# Editing a minibinder against a MarR family regulator

The target was a bacterial transcriptional regulator of the MarR family.

Target sequence: MPKDDDILLDLNQFFPYQLSILAQQVTEFIAKIYEKHGLTRTDWRVLAAVGFHGEISARDICKFTRLEKMPVSRAIAKLIRAGLLLQHPGSLDRRTNVLNLTSEGAKVHQHIIPLVKAQEERLLEGLSTQEREQLKALTVKLGQQLEVATK

Starting binder: DGYYERTARFILRQAREVLPPEEVRLLERYAYRFARKAERPRFSPGYHEQAVAHRDLLQAARRLARSPDREEATREFEEARRRFVEVMRASR

Backbone model:
Amino acid sequence: MPKDDDILLDLNQFFPYQLSILAQQVTEFIAKIYEKHGLTRTDWRVLAAVGFHGEISARDICKFTRLEKMPVSRAIAKLIRAGLLLQHPGSLDRRTNVLNLTSEGAKVHQHIIPLVKAQEERLLEGLSTQEREQLKALTVKLGQQLEVATK
Amino acid sequence: DGYYERTARFILRQAREVLPPEEVRLLERYAYRFARKAERPRFSPGYHEQAVAHRDLLQAARRLARSPDREEATREFEEARRRFVEVMRASR
Repeated sequence: MPKDDDILLDLNQFFPYQLSILAQQVTEFIAKIYEKHGLTRTDWRVLAAVGFHGEISARDICKFTRLEKMPVSRAIAKLIRAGLLLQHPGSLDRRTNVLNLTSEGAKVHQHIIPLVKAQEERLLEGLSTQEREQLKALTVKLGQQLEVATK
Repeated sequence: DGYYERTARFILRQAREVLPPEEVRLLERYAYRFARKAERPRFSPGYHEQAVAHRDLLQAARRLARSPDREEATREFEEARRRFVEVMRASR
């Protein structure tokens, strides 16, 4: 007969739940930086995607940020109204509208990047160099295992 | 087709104007290999360095396509291409 603890699940001891909670805490810790500039998480992810790619469609922003179309569309509209983004026909395909940073958007993006990187360092400073490398390796290993398992 | 397939085609159009065919074929192999890695970037070893090198190459290709000073734009494209290939070779 199974014991009662064999059929019970304490979420606080369940690794998938622990991982979910940690991811939320990390997200909130980084968000402290861009929230000071009036940006939501969606706003920041959109701005960062455009800043990295330089010219990108709304569809591709959704793919890179893993965000839904409507939140991304609202963030794009907000950022255009704020003068941080502009929209124009793409150089790769003029039938596709793409987004670029304005000069003011580039200034905001360049200002925030080192601040979020410093916040990432604060996140990790309690870990030794070896522990950071081990965490990275285990994260990649588990992710690769999941790719095989979900083929 | 996806974003990186589209950028690969654009990059290769510029490359064919300034590189020998054997170098274009090498670049084509790595550009499409990168496009495949970019489907699952967070689990691809070395992805960040490859993505930065790819971004720099795409920017150099855009400058080459629009620059009246073709000589300097060609040198910048060649340097970005060499760096991209080097980074792709260093990681599987």

The effect of each edit was inferred from predictions, so all structures and outcomes are computed rather than measured.

## Round 1: Y3G, F43Y, A51V

In the starting binder, the first parent, Y3 in helix 1 lay against target D60 and F64. Loop residue F43 rested on target G143 and E147, its backbone hydrogen-bonded to Q144, and A51 in helix 3 grazed target F52.

The prediction was that this variant may well bind far less tightly than the parent. No reliable pose emerged. Losing the ring at position 3 was a plausible cause, though the edits were not separated.

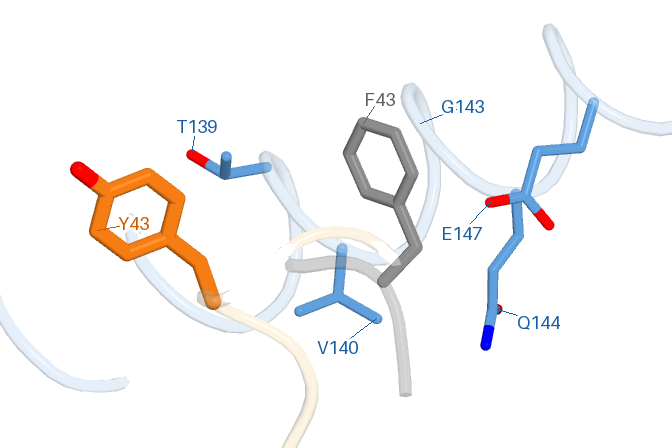
F43Y, overlaid on the parent's pose near target G143, Q144 and E147, with the old side chain gray, the new one orange and target residues blue. Throughout, dashed lines are the polar contacts of just the one model drawn; only those that persist from model to model count as bonds in the text.

## Round 2: E39R, P41Q

Binder E39, in helix 2, formed a salt bridge with target K63, while P41 in the following loop had no lasting contact.

Predicted binding moved upward, and both edits were carried forward. Neither new residue held the target steadily, so the benefit was probably indirect. Binder T7 gained packing on target L92, R42 a hydrogen bond to the target F64 backbone, and R62 a salt bridge with target E55. Binder F43 lost its hold on target G143 and Q144.

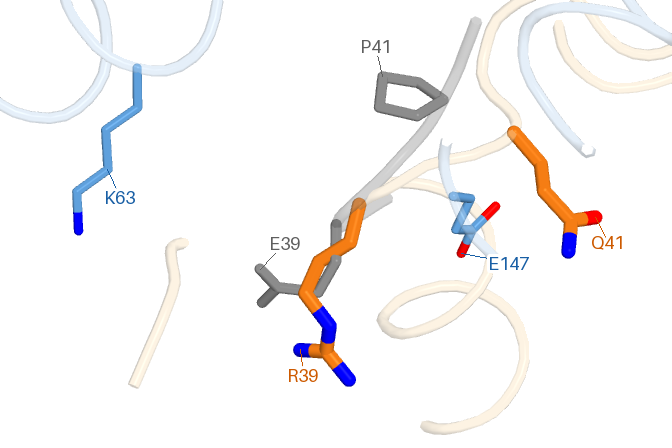
E39R and P41Q, with target K63 and E147.

## Round 3: V52A, R55L, L58I

All three edits lay in helix 3. Binder V52 packed against target F52, which R55 also brushed, and L58 lightly touched target L92.

Computationally, the variant bound much less favorably than the parent, and its placement was uncertain. Shrinking the valine and shortening the arginine may have left the target's phenyl ring poorly covered.

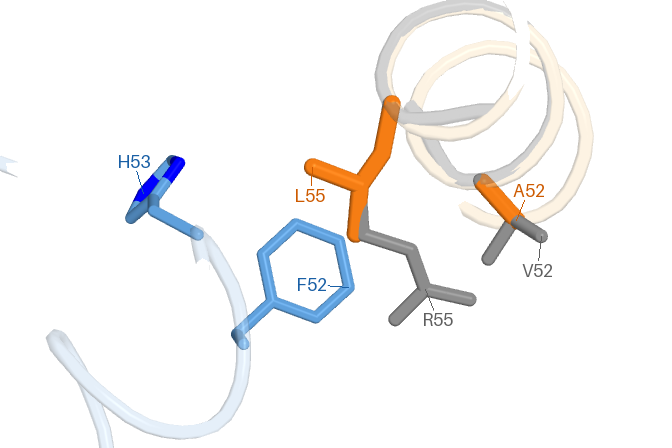
R55L and V52A, overlaid on the parent's pose beside target F52 and H53.

## Round 4: Y3L, T7V

In helix 1, binder Y3 sat against target D60 and F64, and T7 against target L92.

Following these edits, predicted binding was sharply reduced, with no dependable pose. Leucine may have been a poor substitute for a flat aromatic ring, although losing the threonine hydroxyl could also have mattered.

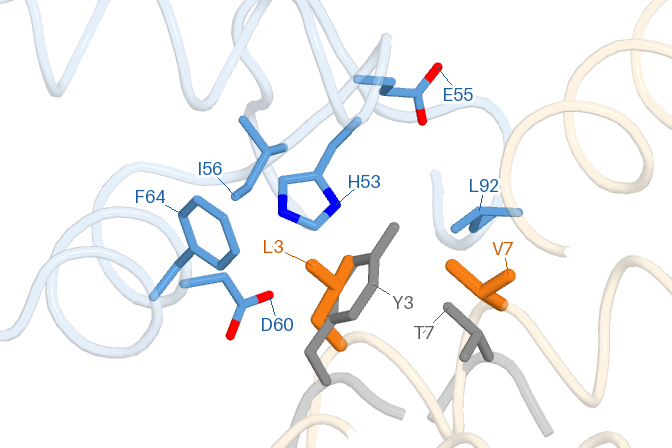
Y3L and T7V, with target D60, F64 and L92.

## Round 5: R40K, R42Y, H48Q

Binder R40, in helix 2, both packed and ion-paired with target E147. R42 hydrogen-bonded to the target F64 backbone, and H48 in helix 3 had no steady partner.

This variant was expected to bind less tightly than the parent. K40 only grazed target E147, Y42 only grazed target F64 and R66, and Q48 stayed free. Binder Y3 gained target H53, but the V52 packing and R62 salt bridge disappeared. Lysine kept the charge, yet apparently could not reproduce the grip of arginine's broad guanidinium group.

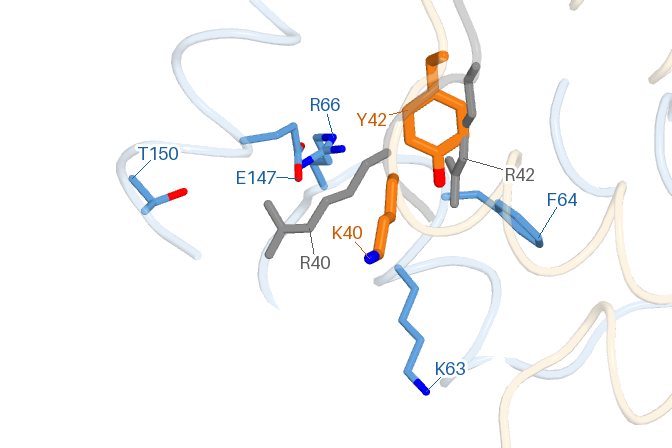
R40K and R42Y, with target F64, R66 and E147.

## Round 6: D1E, F10I, H48M, V52L

The binder's terminal D1 skimmed target R59 and K63. F10 in helix 1 lay on target L92, V52 lay on target F52, and H48 made no regular contact.

Modelled binding went steeply downward, and the binder found no convincing placement. Both a smaller and a larger residue at binder position 52 had now fared badly, suggesting a close fit, although neither was tested alone.

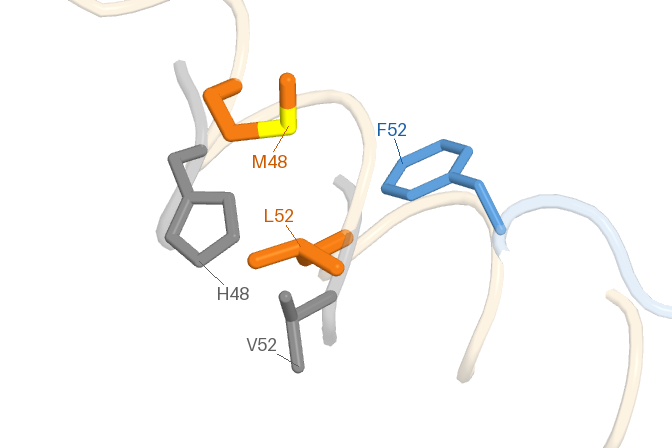
H48M and V52L, with target F52.

## Round 7: S44K, R55Q, R66E

Binder loop residue S44 just reached target V140. In helix 3, R55 brushed target F52, and R66 had no stable partner.

In the computation, this binder compared very unfavorably with the parent and lacked a trustworthy pose. The old contacts were too light to explain this. Possibly, removing two arginines made helix 3 less suited to the acidic target E55.

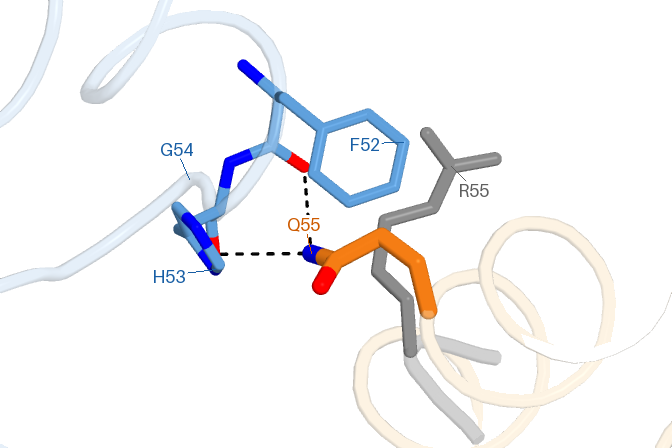
R55Q, with target F52, H53 and G54.

## Round 8: D1N, Q41L, R42E, L58F

Binder D1 skimmed target R59 and K63, and Q41 had no steady contact. R42 bonded to the target F64 backbone, and L58 grazed target L92.

After these edits, predicted binding was reduced. F58 packed against target E55 and L92, and L41 brushed several target residues, but N1 made no lasting contact and E42 merely grazed target Q144. Binder R40 also stopped packing on target E147. The losses around the loop may have outweighed the added hydrophobic contact.

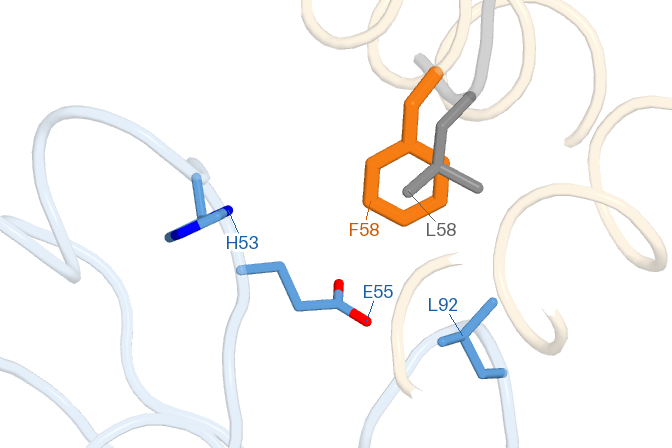
L58F, with target H53, E55 and L92.

## Round 9: Y3Q, R6K, A51F

Binder Y3 rested on target D60 and F64. R6, also in helix 1, formed a salt bridge with target D60 while lying near the like-charged target R59. A51 packed on target F52.

The variant was predicted to bind far less tightly than the parent, and no pose was credible. Any edit could have been responsible: glutamine removed a ring, lysine offered fewer hydrogen bonds, and phenylalanine may have crowded target F52.

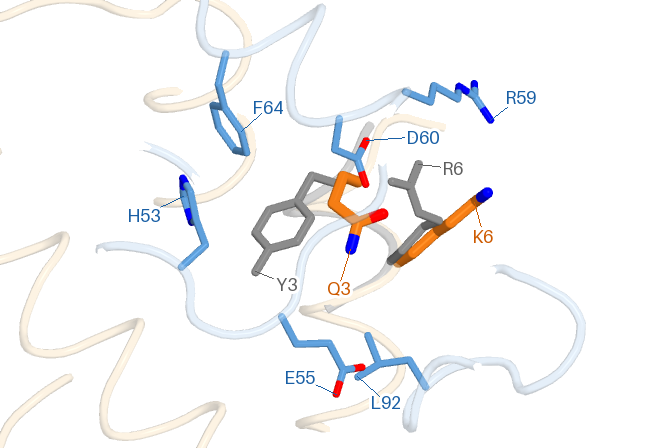
Y3Q and R6K, overlaid on the parent's pose near target R59, D60 and F64.

## Round 10: Y3V, R42Y, F43W

Binder Y3 covered target D60 and F64, R42 bonded to the F64 backbone, and F43 lightly touched target V140.

The direction of predicted binding was strongly downward, again without a settled pose. Every variant lacking an aromatic residue at position 3 had now done poorly, though always alongside other edits.

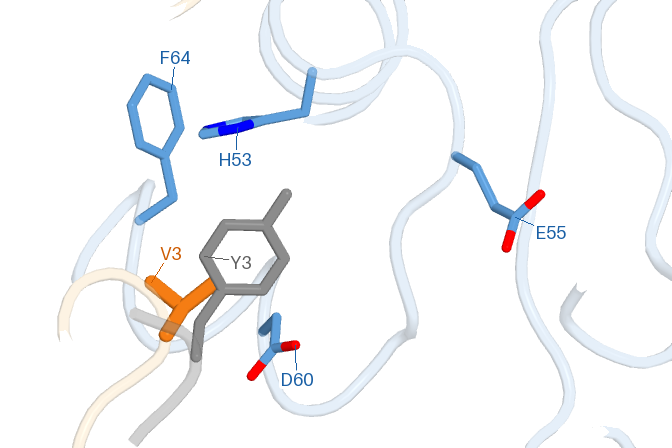
Y3V, with target H53, E55, D60 and F64.

## Round 11: Y3F, F10G, S44E

Binder Y3 packed against target D60 and F64, F10 against target L92, and S44 just touched target V140.

Computationally, this binder compared favorably with the parent and replaced it. F3 kept both contacts, suggesting that the ring mattered more than the hydroxyl. G10 only grazed target L92, but binder Q14 and A61 now packed there, perhaps using the vacated space. E44 brushed target V140 and Q144, and binder R62 gained a hydrogen bond to the target H53 backbone. Contacts from binder T7, R42 and A51 were lost.

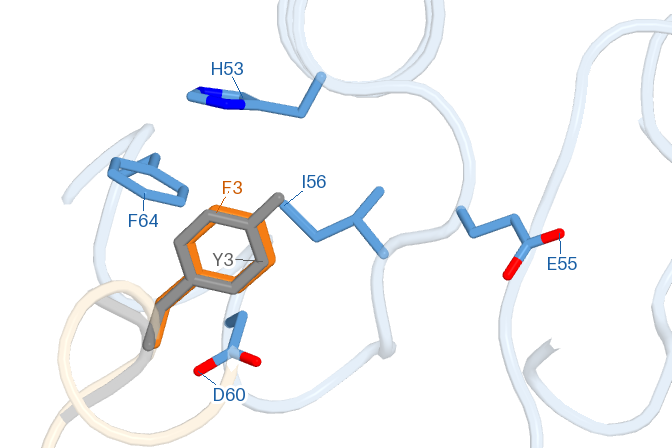
Y3F, with target H53, I56, D60 and F64.

## Round 12: R39Y, R42N

Binder R39 grazed target E147, and R42 sat close to the like-charged target R66.

Following these edits, predicted binding was greatly reduced. The binder adopted a different pose, with Y39 packing on target Q110 and bonding to it through the backbone, and N42 brushing target S103. Those contacts apparently did not make up for the original arrangement.

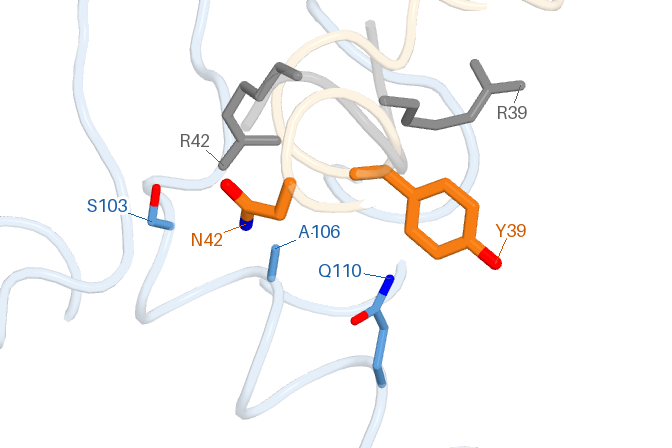
R39Y and R42N, with the parent overlaid on the new pose near target S103, A106 and Q110.

## Round 13: G10F, K37R, R42F

Binder G10 lightly touched target L92, K37 in helix 2 had no steady contact, and R42 lay near target R66.

This variant was expected to bind less tightly than the parent. F10 packed on target L92 again, while binder Q14 and A61 lost it and R62 lost its salt bridge. The ring probably displaced a better set of contacts. R37 stayed free, F42 skimmed target T139 and V140, and binder F43 regained target G143 and Q144.

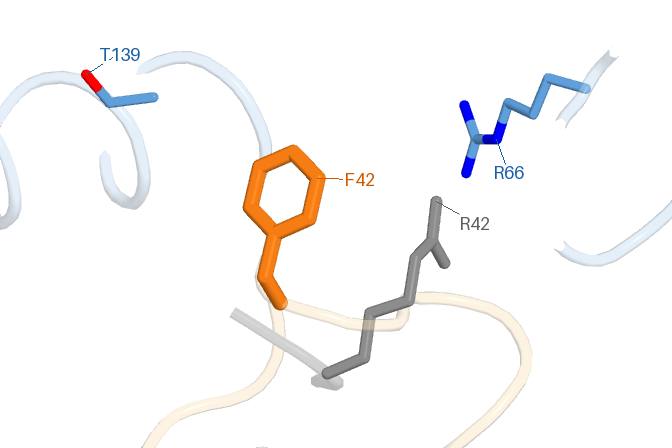
R42F, with target R66 and T139.

## Round 14: R6H, R40A, A65L, R66H

Binder R6 and R40 formed salt bridges with target D60 and E147, respectively. In helix 3, A65 grazed target S91 and L92, while R66 packed against and hydrogen-bonded to target S91.

Predicted binding went far downward. L65 packed on target S91 and L92, and H6 on target D93, but A40 and H66 kept only faint contacts. The new packing probably could not offset the loss of three arginines' polar interactions.

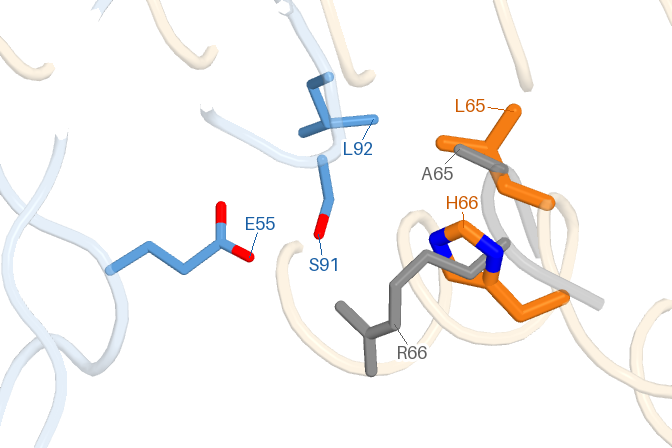
R66H and A65L, with target E55, S91 and L92.

## Round 15: L26E, E28R, R42P, E78L

Binder L26 and E28 in helix 2 and E78 in helix 4 had no lasting target contact. R42 remained close to target R66.

In the computation, this variant bound favorably compared with the parent, and all four edits were kept. The three helical positions still made no steady contact. P42 grazed target R66, while binder F43 gained packing on target G143 and P45 on target V140. Tyrosine, glutamate, asparagine and phenylalanine had also removed the charge repulsion without an overall gain, so proline may have helped by shaping the loop. Its effect was not isolated.

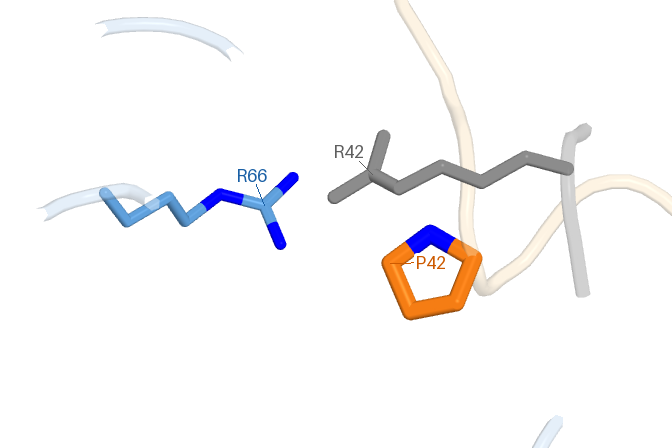
R42P, with target R66.

## What the target wants from a binder

The round 15 design was the best overall, with a confidently modelled interface and predicted binding far better than the start's.

Final binder: DGFYERTARGILRQAREVLPPEEVRELRRYAYRFARKARRQPFEPGYHEQAVAHRDLLQAARRLARSPDREEATREFLEARRRFVEVMRASR

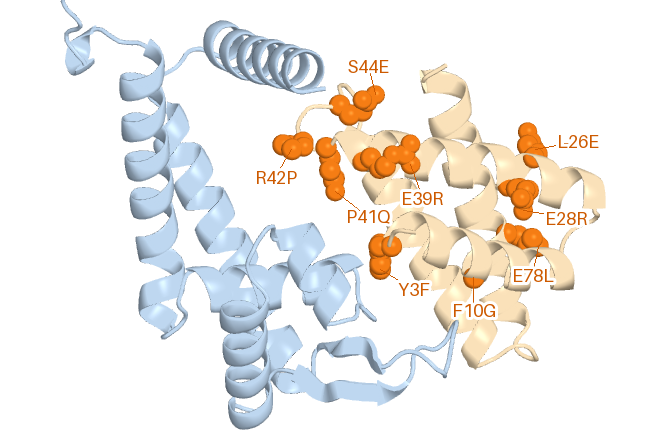
The final complex, with the target pale blue, the binder pale orange and side chains that differ from the start as orange spheres.

The predictions favored an aromatic ring at binder position 3, which finally packed against target H53, I56 and D60. They also favored arginines at the acidic sites: binder R6 for target D60, R40 for target E147, and R62 and R66 for target E55, with both also contacting target S91.

Around target L92, the preferred arrangement was a small residue at binder position 10, with Q14, A61 and R62 packing and R13 hydrogen-bonding to the target backbone. Target F52 was covered by binder R55. In the binder loop, the favored sequence had proline at 42, with F43 and P45 resting against target V140, G143 and Q144, and the Q41 backbone bonded to target R66.

The predictions argued against non-aromatic residues at binder position 3, bulk at 10, resizing V52, and replacing R6, R40, R55 or R66, even with lysine where it was tried. Because every round combined edits, these preferences remain inferences about individual positions.